Side-chain replacements in a nanobody directed at the 10 kDa chaperonin

The target was the 10 kDa chaperonin, with the sequence MKPIGKYIAIEPINEKLKTSSGLMLSSDDVKDFRYKKGTVIKPGTEVTQIKEGDTIFYDKGAGHTMMIDERVVTLIREPDVVVVV

The starting nanobody, numbered sequentially along its chain, was DVQLVESGGGLVNPGGSLRLSCAASGRTFSSYTMGWFRQAPGKEREFVVAINWKGSTKDAVSLEGRFTISRDNAKNTVYLQINSLRPEDTAVYYCASSLVDNRDLWDRPRIYPYWGQGTLVTVSS

In silico complex, binder last:
Amino acid sequence: MKPIGKYIAIEPINEKLKTSSGLMLSSDDVKDFRYKKGTVIKPGTEVTQIKEGDTIFYDKGAGHTMMIDERVVTLIREPDVVVVV
Amino acid sequence: DVQLVESGGGLVNPGGSLRLSCAASGRTFSSYTMGWFRQAPGKEREFVVAINWKGSTKDAVSLEGRFTISRDNAKNTVYLQINSLRPEDTAVYYCASSLVDNRDLWDRPRIYPYWGQGTLVTVSS
Repeated sequence: MKPIGKYIAIEPINEKLKTSSGLMLSSDDVKDFRYKKGTVIKPGTEVTQIKEGDTIFYDKGAGHTMMIDERVVTLIREPDVVVVV
Repeated sequence: DVQLVESGGGLVNPGGSLRLSCAASGRTFSSYTMGWFRQAPGKEREFVVAINWKGSTKDAVSLEGRFTISRDNAKNTVYLQINSLRPEDTAVYYCASSLVDNRDLWDRPRIYPYWGQGTLVTVSS
């Protein structure tokens, strides 16, 4: 697949909120984490700073999950990415 | 969420063969790139072999083709056949999965968000 423009196809990393993280953070702040980690499957045609295989943090509310060629992927836009690890 | 469980490790004699399995659960992995890595004591994790959903493969050149990957999508399982075992093959073997299908990247552990717990292979010295 080839995302167009500023879209980025990613695989979300579902890190379970660990018991240790709940001990280190207020419970309300942890439940409301706005940003999620993901692996970049394919950057869009206009995305130059984010590469295949990068680990990113992105806005959890921005992602839209869809099936493309029997693959469940999440599409976000480049501005939804806040950190490239 | 994908969960990966390796099995089939154990103690083998040099020159022997072993077949490892990696069972996936949580979703159908037929569209995933699946990789095998290994880590010997005191060493960094090393790429062994990978396969994508189309059956295309990539091997670590240093392993001289002794490691063969296959997949059975009906069973959500990937296999690693290890032949002509040597003492230096002693390691924990890990299965990993990713939606990244760029063959140039398959040898990079960072592209794999999901990993199994590993299965120990010991080749007697």

All structures and effects were computed rather than measured, with each outcome drawn from a comparison of predicted interfaces.

The first variant, P113Y, replaced a CDR3 proline that rested against target Ile13. Predicted affinity fell relative to the starting design, which remained the reference. The complex could not be modelled with confidence; tyrosine may have been too bulky, or the loop may have needed proline's rigidity.

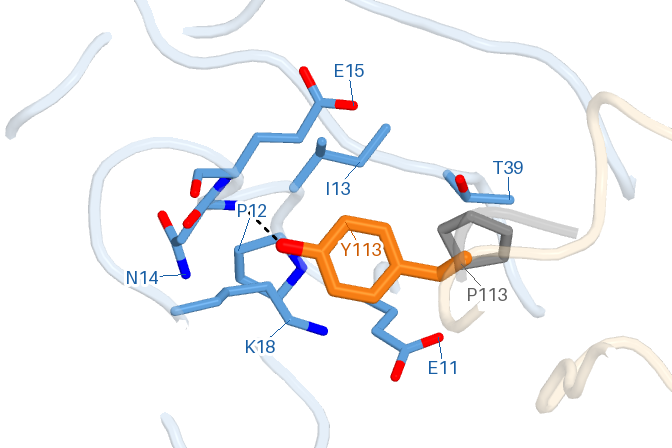
P113Y near target Glu11, Pro12 and Ile13, with the old side chain in gray, the new one in orange and target residues in blue. Dashes in these pictures mark polar contacts in a single prediction; only those that persist from model to model count as bonds in the text.

V100I+D101L altered two CDR3 residues: Val100 grazed target Thr39, Val40, Ile41 and Gly53, and Asp101 lay just within reach of target Arg71. The pair lowered predicted affinity. No reliable binding mode emerged, and the added hydrophobic bulk could not be blamed at either position alone.

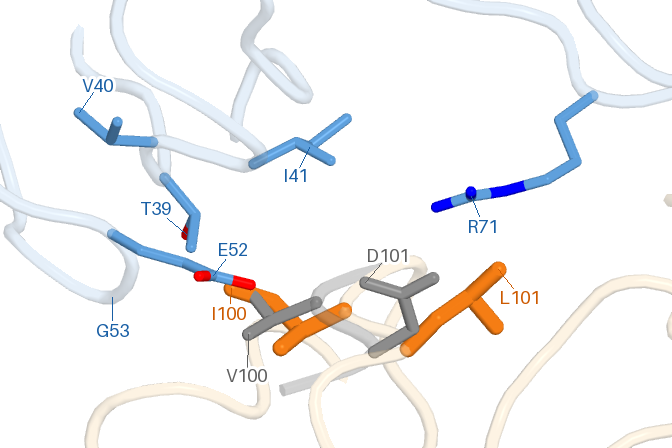
V100I+D101L with target Thr39, Ile41, Glu52 and Arg71.

In P113W, the proline beside target Ile13 became tryptophan. Predicted affinity dropped. The nanobody's placement was again uncertain, consistent with a site unsuited to large rings.

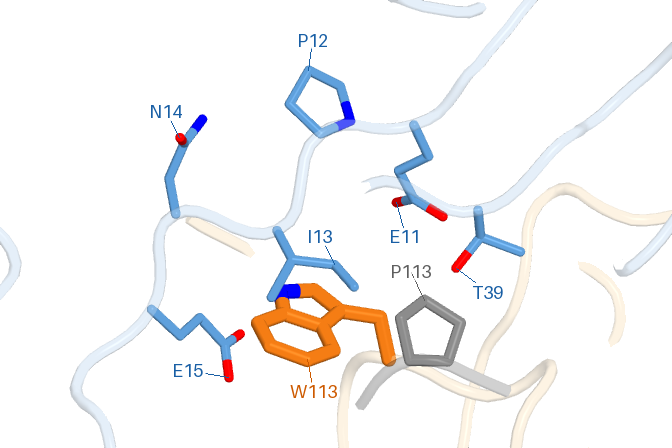
P113W beside target Glu11, Pro12 and Ile13.

D101Q exchanged the aspartate at the edge of target Arg71 for a longer, neutral amide. A fall in predicted affinity followed. The model found no dependable arrangement, although the result hinted that the negative charge was useful.

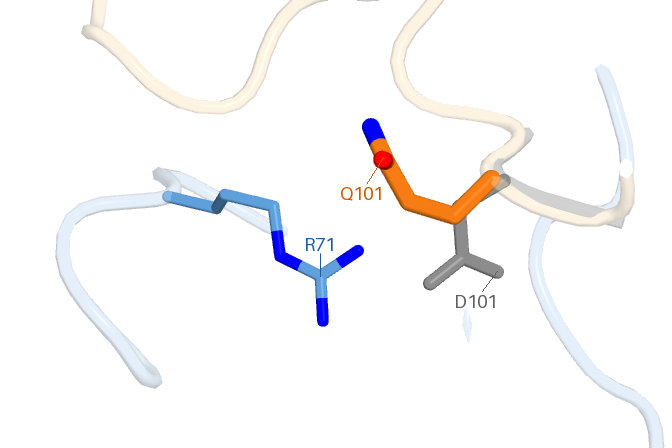
D101Q and target Arg71.

Asn102 of CDR3, which lay against target Glu52 and hydrogen-bonded to it, was replaced in N102L. This variant had lower predicted affinity. Its geometry was unresolved, but a leucine side chain cannot donate a hydrogen bond and was probably a poor neighbour for a carboxylate.

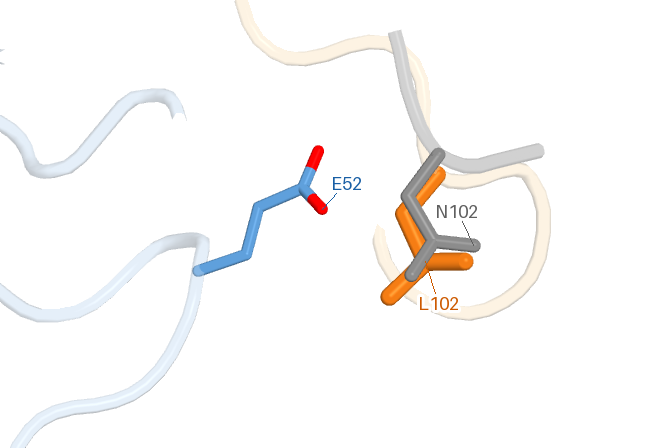
N102L and target Glu52.

W53D+V100T changed Trp53 of CDR2, which brushed target Arg71, and Val100, loosely held near target Thr39 to Ile41 and Gly53. Predicted affinity declined. Without a trustworthy complex, the effects of the two more polar residues could not be separated.

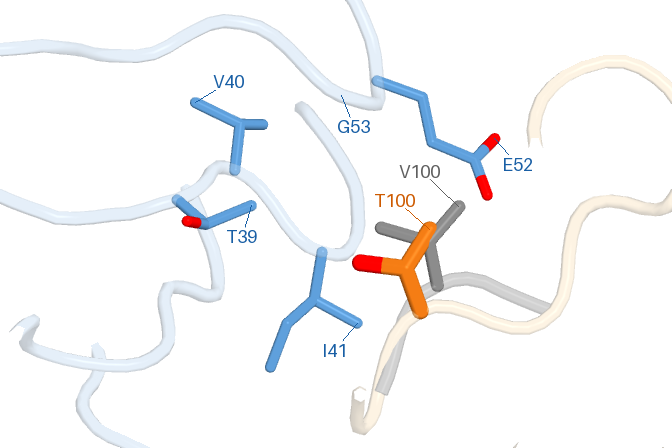
V100T near target Thr39, Val40, Ile41 and Gly53.

S31R replaced a CDR1 serine that hydrogen-bonded to the backbone of target Glu70 and leaned on target Arg71. Predicted affinity rose, and the variant became the reference. Arg31 formed salt bridges with target Asp69 and Glu70, bonded to the Asp69 backbone and lay along Glu70 and Arg71. Its length and positive charge apparently suited this acidic loop. Elsewhere, binder Tyr32 gained a hydrogen bond to target Glu11, while binder Pro113 and Tyr114 lost contacts with target Ile13 and Pro12, respectively.

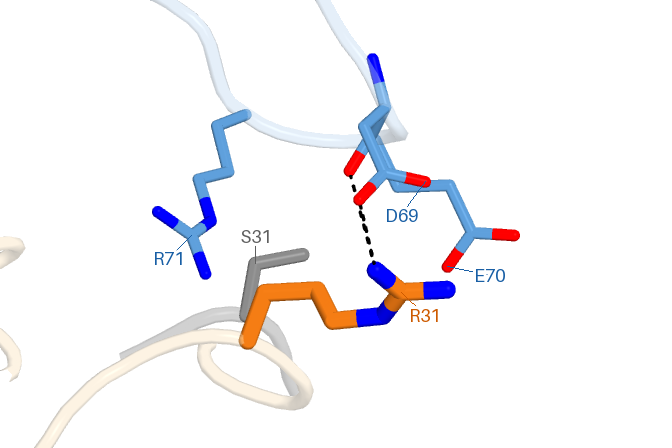
S31R with target Asp69, Glu70 and Arg71.

S30R+S98T involved two serines with marginal contacts, Ser30 in CDR1 with target Glu70 and Ser98 in CDR3 with target Glu11. Predicted affinity was essentially unchanged, so the reference was kept. Thr98 remained peripheral, whereas Arg30 made a salt bridge with Glu70, perhaps a redundant one given that binder Arg31 already engaged this residue.

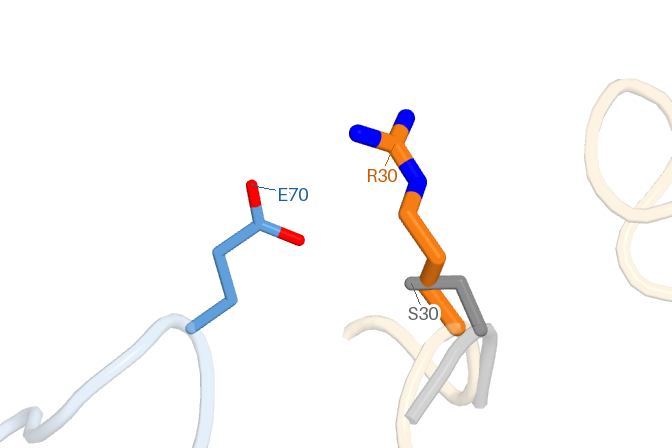
S30R and target Glu70.

I111V shortened a CDR3 isoleucine that sat against target Gly53. Predicted affinity held level, and the replacement was not adopted. Valine preserved the contact, suggesting that the extra carbon contributed little.

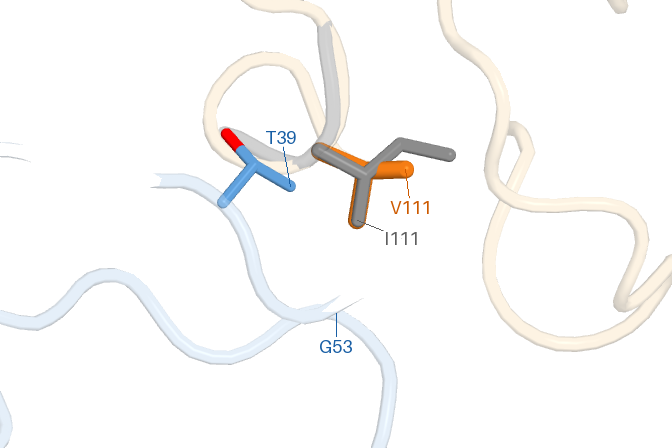
I111V near target Thr39 and Gly53.

Y114K replaced a CDR3 tyrosine that by then rested on target Glu11. Predicted affinity increased, making this the new reference. Lys114 only skimmed target Asn14, so its own contacts did not explain the gain. The effect may have been indirect: binder Arg27 now met target Val72 and binder Pro113 met target Thr39, although binder Tyr32 lost its bond to Glu11.

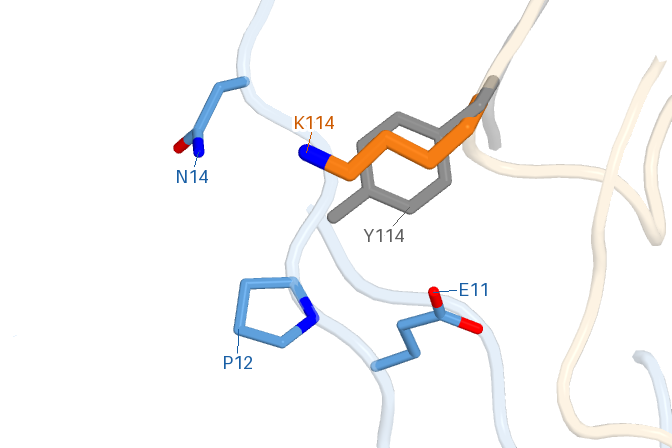
Y114K with target Glu11, Pro12 and Asn14.

D101E lengthened Asp101, which in this reference made only faint contact with target Glu52. Predicted affinity went up, and the replacement was carried forward. Glu101 formed a salt bridge with target Arg71. Binder Tyr32 also bonded to the backbone of target Val72, and binder Asn102 exchanged its earlier contacts with Glu52 for a backbone hydrogen bond. Since glutamine has similar length and had lowered predicted affinity in the starting design, both reach and charge probably mattered.

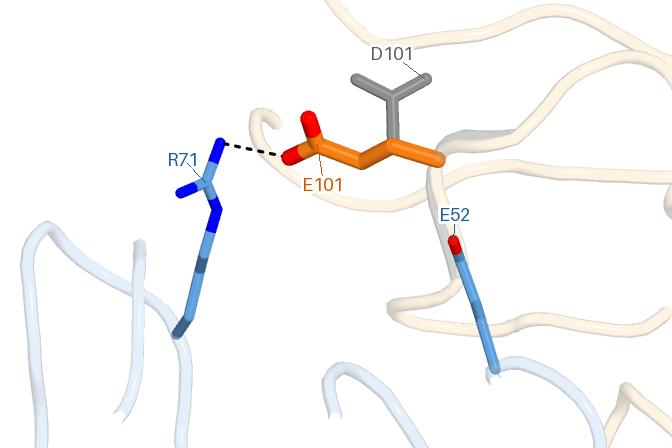
D101E with target Glu52 and Arg71.

W53D+S98N changed Trp53 and Ser98, which were in light contact with target Arg71 and Glu11, respectively. Predicted affinity rose, and both replacements entered the reference. Asp53 took over the salt bridge with Arg71, binder Glu101 turned to target Lys42, and binder Arg31 added a backbone hydrogen bond to Arg71; Asn98 stayed peripheral. Giving each basic residue an acidic partner was a plausible explanation, though neither replacement was tested alone. The earlier fall with W53D+V100T may thus have reflected Thr100 or the different background.

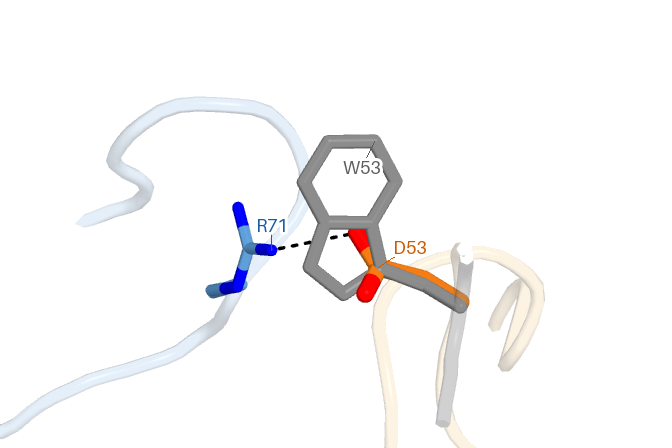
W53D and target Arg71.

P113H introduced histidine where proline now lay against target Glu11 and Ile13. Predicted affinity fell sharply. His113 nevertheless kept both contacts and hydrogen-bonded to target Thr39 and the Pro12 backbone, while binder Ile111 shifted from target Gly53 to Thr39. These added bonds did not account for the fall; as with tyrosine and tryptophan, an aromatic ring in place of proline may have disturbed the loop.

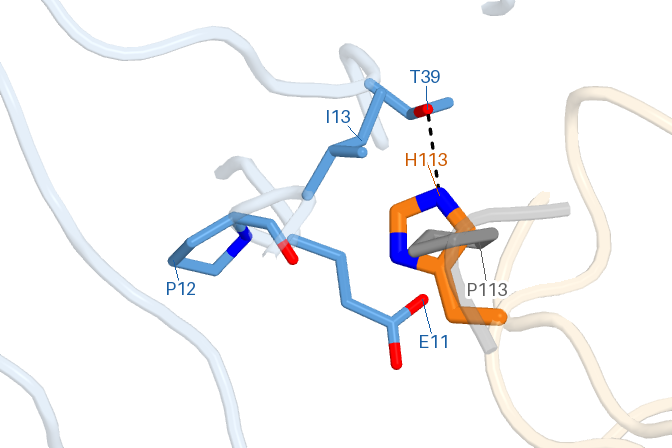
P113H with target Glu11, Pro12, Ile13 and Thr39.

L99S+V100A trimmed two CDR3 side chains: Leu99 nestled among target Glu11, Ile41 and Arg71, and Val100 now rested on target Glu52. The result was a large drop in predicted affinity. No convincing complex was obtained. Loss of nonpolar packing was a likely cause, but it could not be apportioned between the positions.

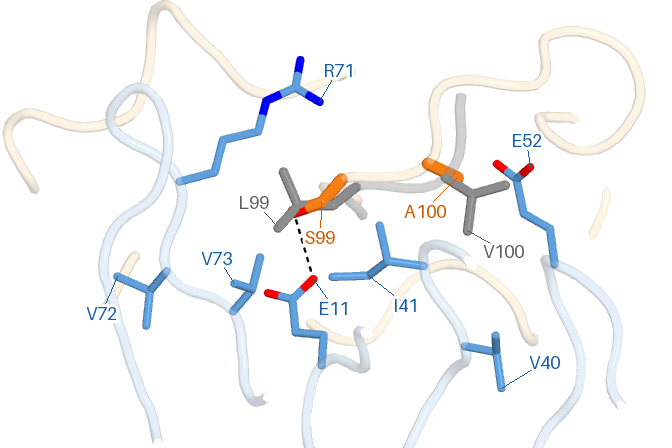
L99S+V100A near target Glu11, Ile41, Glu52 and Arg71.

R27M+V100H replaced Arg27 of CDR1, which lay on target Val72, and the valine beside target Glu52. Predicted affinity was much reduced. Met27 had no persistent target contact, and His100 settled against target Thr39 and Ile41, hydrogen-bonding to the former. Binder Tyr32 lost its contacts with target Arg71 and Val72, and binder Glu101 left target Lys42 for Arg71. Either replacement could have caused this apparently costly rearrangement.

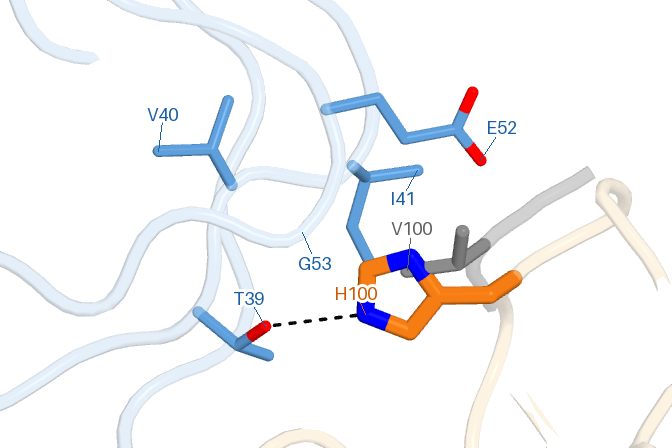
V100H with target Thr39, Ile41 and Glu52.

L99F enlarged the leucine lodged among target Glu11, Ile41 and Arg71. Predicted affinity dropped steeply. The model could not position the nanobody reliably, which suggested that a rigid aromatic ring did not fit where the branched leucine had.

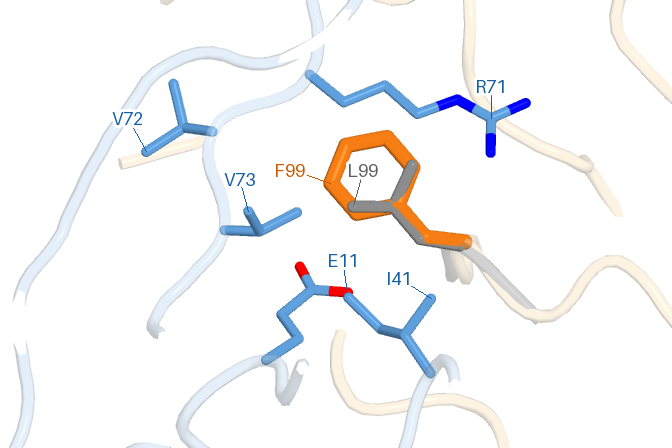
L99F among target Glu11, Ile41 and Arg71.

R31S+E101D restored two starting residues. Arg31 had formed salt bridges with target Asp69 and Glu70, despite the nearby positive charge of target Arg71; Glu101 had paired with target Lys42 and hydrogen-bonded to target Met1 and Glu52. Predicted affinity fell far below that of the reference. Ser31 held hydrogen bonds to Asp69 and Arg71 but could form no salt bridge, and Asp101 had no lasting target contact. Together with the gains from S31R and D101E individually, this supported a role for long, charged side chains at both positions.

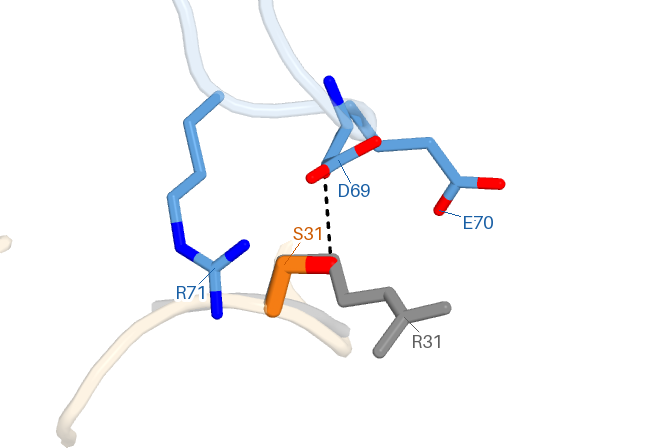
R31S with target Asp69, Glu70 and Arg71.

The best design overall was therefore S31R+W53D+S98N+D101E+Y114K. Its interface was modelled with confidence, and its predicted affinity was far above that of the starting nanobody. Its sequence was DVQLVESGGGLVNPGGSLRLSCAASGRTFSRYTMGWFRQAPGKEREFVVAINDKGSTKDAVSLEGRFTISRDNAKNTVYLQINSLRPEDTAVYYCASNLVENRDLWDRPRIYPKWGQGTLVTVSS

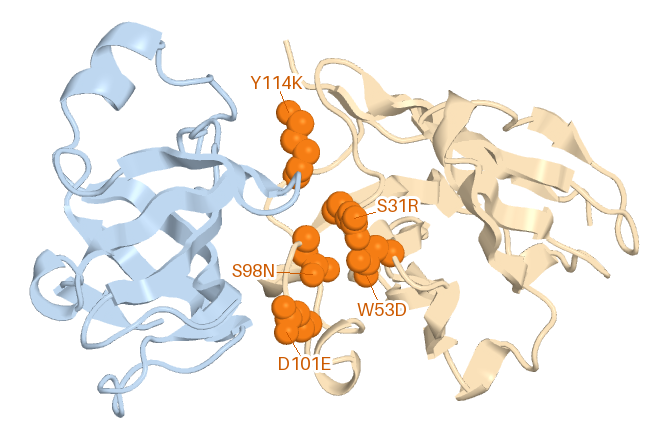
The final complex, with the target in pale blue, the nanobody in pale orange and the side chains that differ from the start as orange spheres.

The predictions favored a binder that matched the target's charges around a closely fitted nonpolar contact. The main charged positions on the binder were 31, with an arginine for target Asp69 and Glu70, and 101, with a glutamate long enough to reach target Lys42 or Arg71. An aspartate at 53 facing Arg71 appeared to complement them, although it was favored only alongside Asn98. Leucine at binder position 99 suited the space among target Glu11, Ile41 and Arg71, and proline at 113 suited target Glu11 and Ile13. Lysine was preferred to tyrosine at 114 for unclear reasons, while position 111 accepted isoleucine or valine.

The predictions argued against aromatic residues at binder positions 99 and 113, a neutral or short side chain at 101, and leucine at 102 beside target Glu52. Every variant that replaced binder Val100 also lost predicted affinity, though each carried another replacement. Additional salt bridges or hydrogen bonds did not in themselves ensure a predicted gain.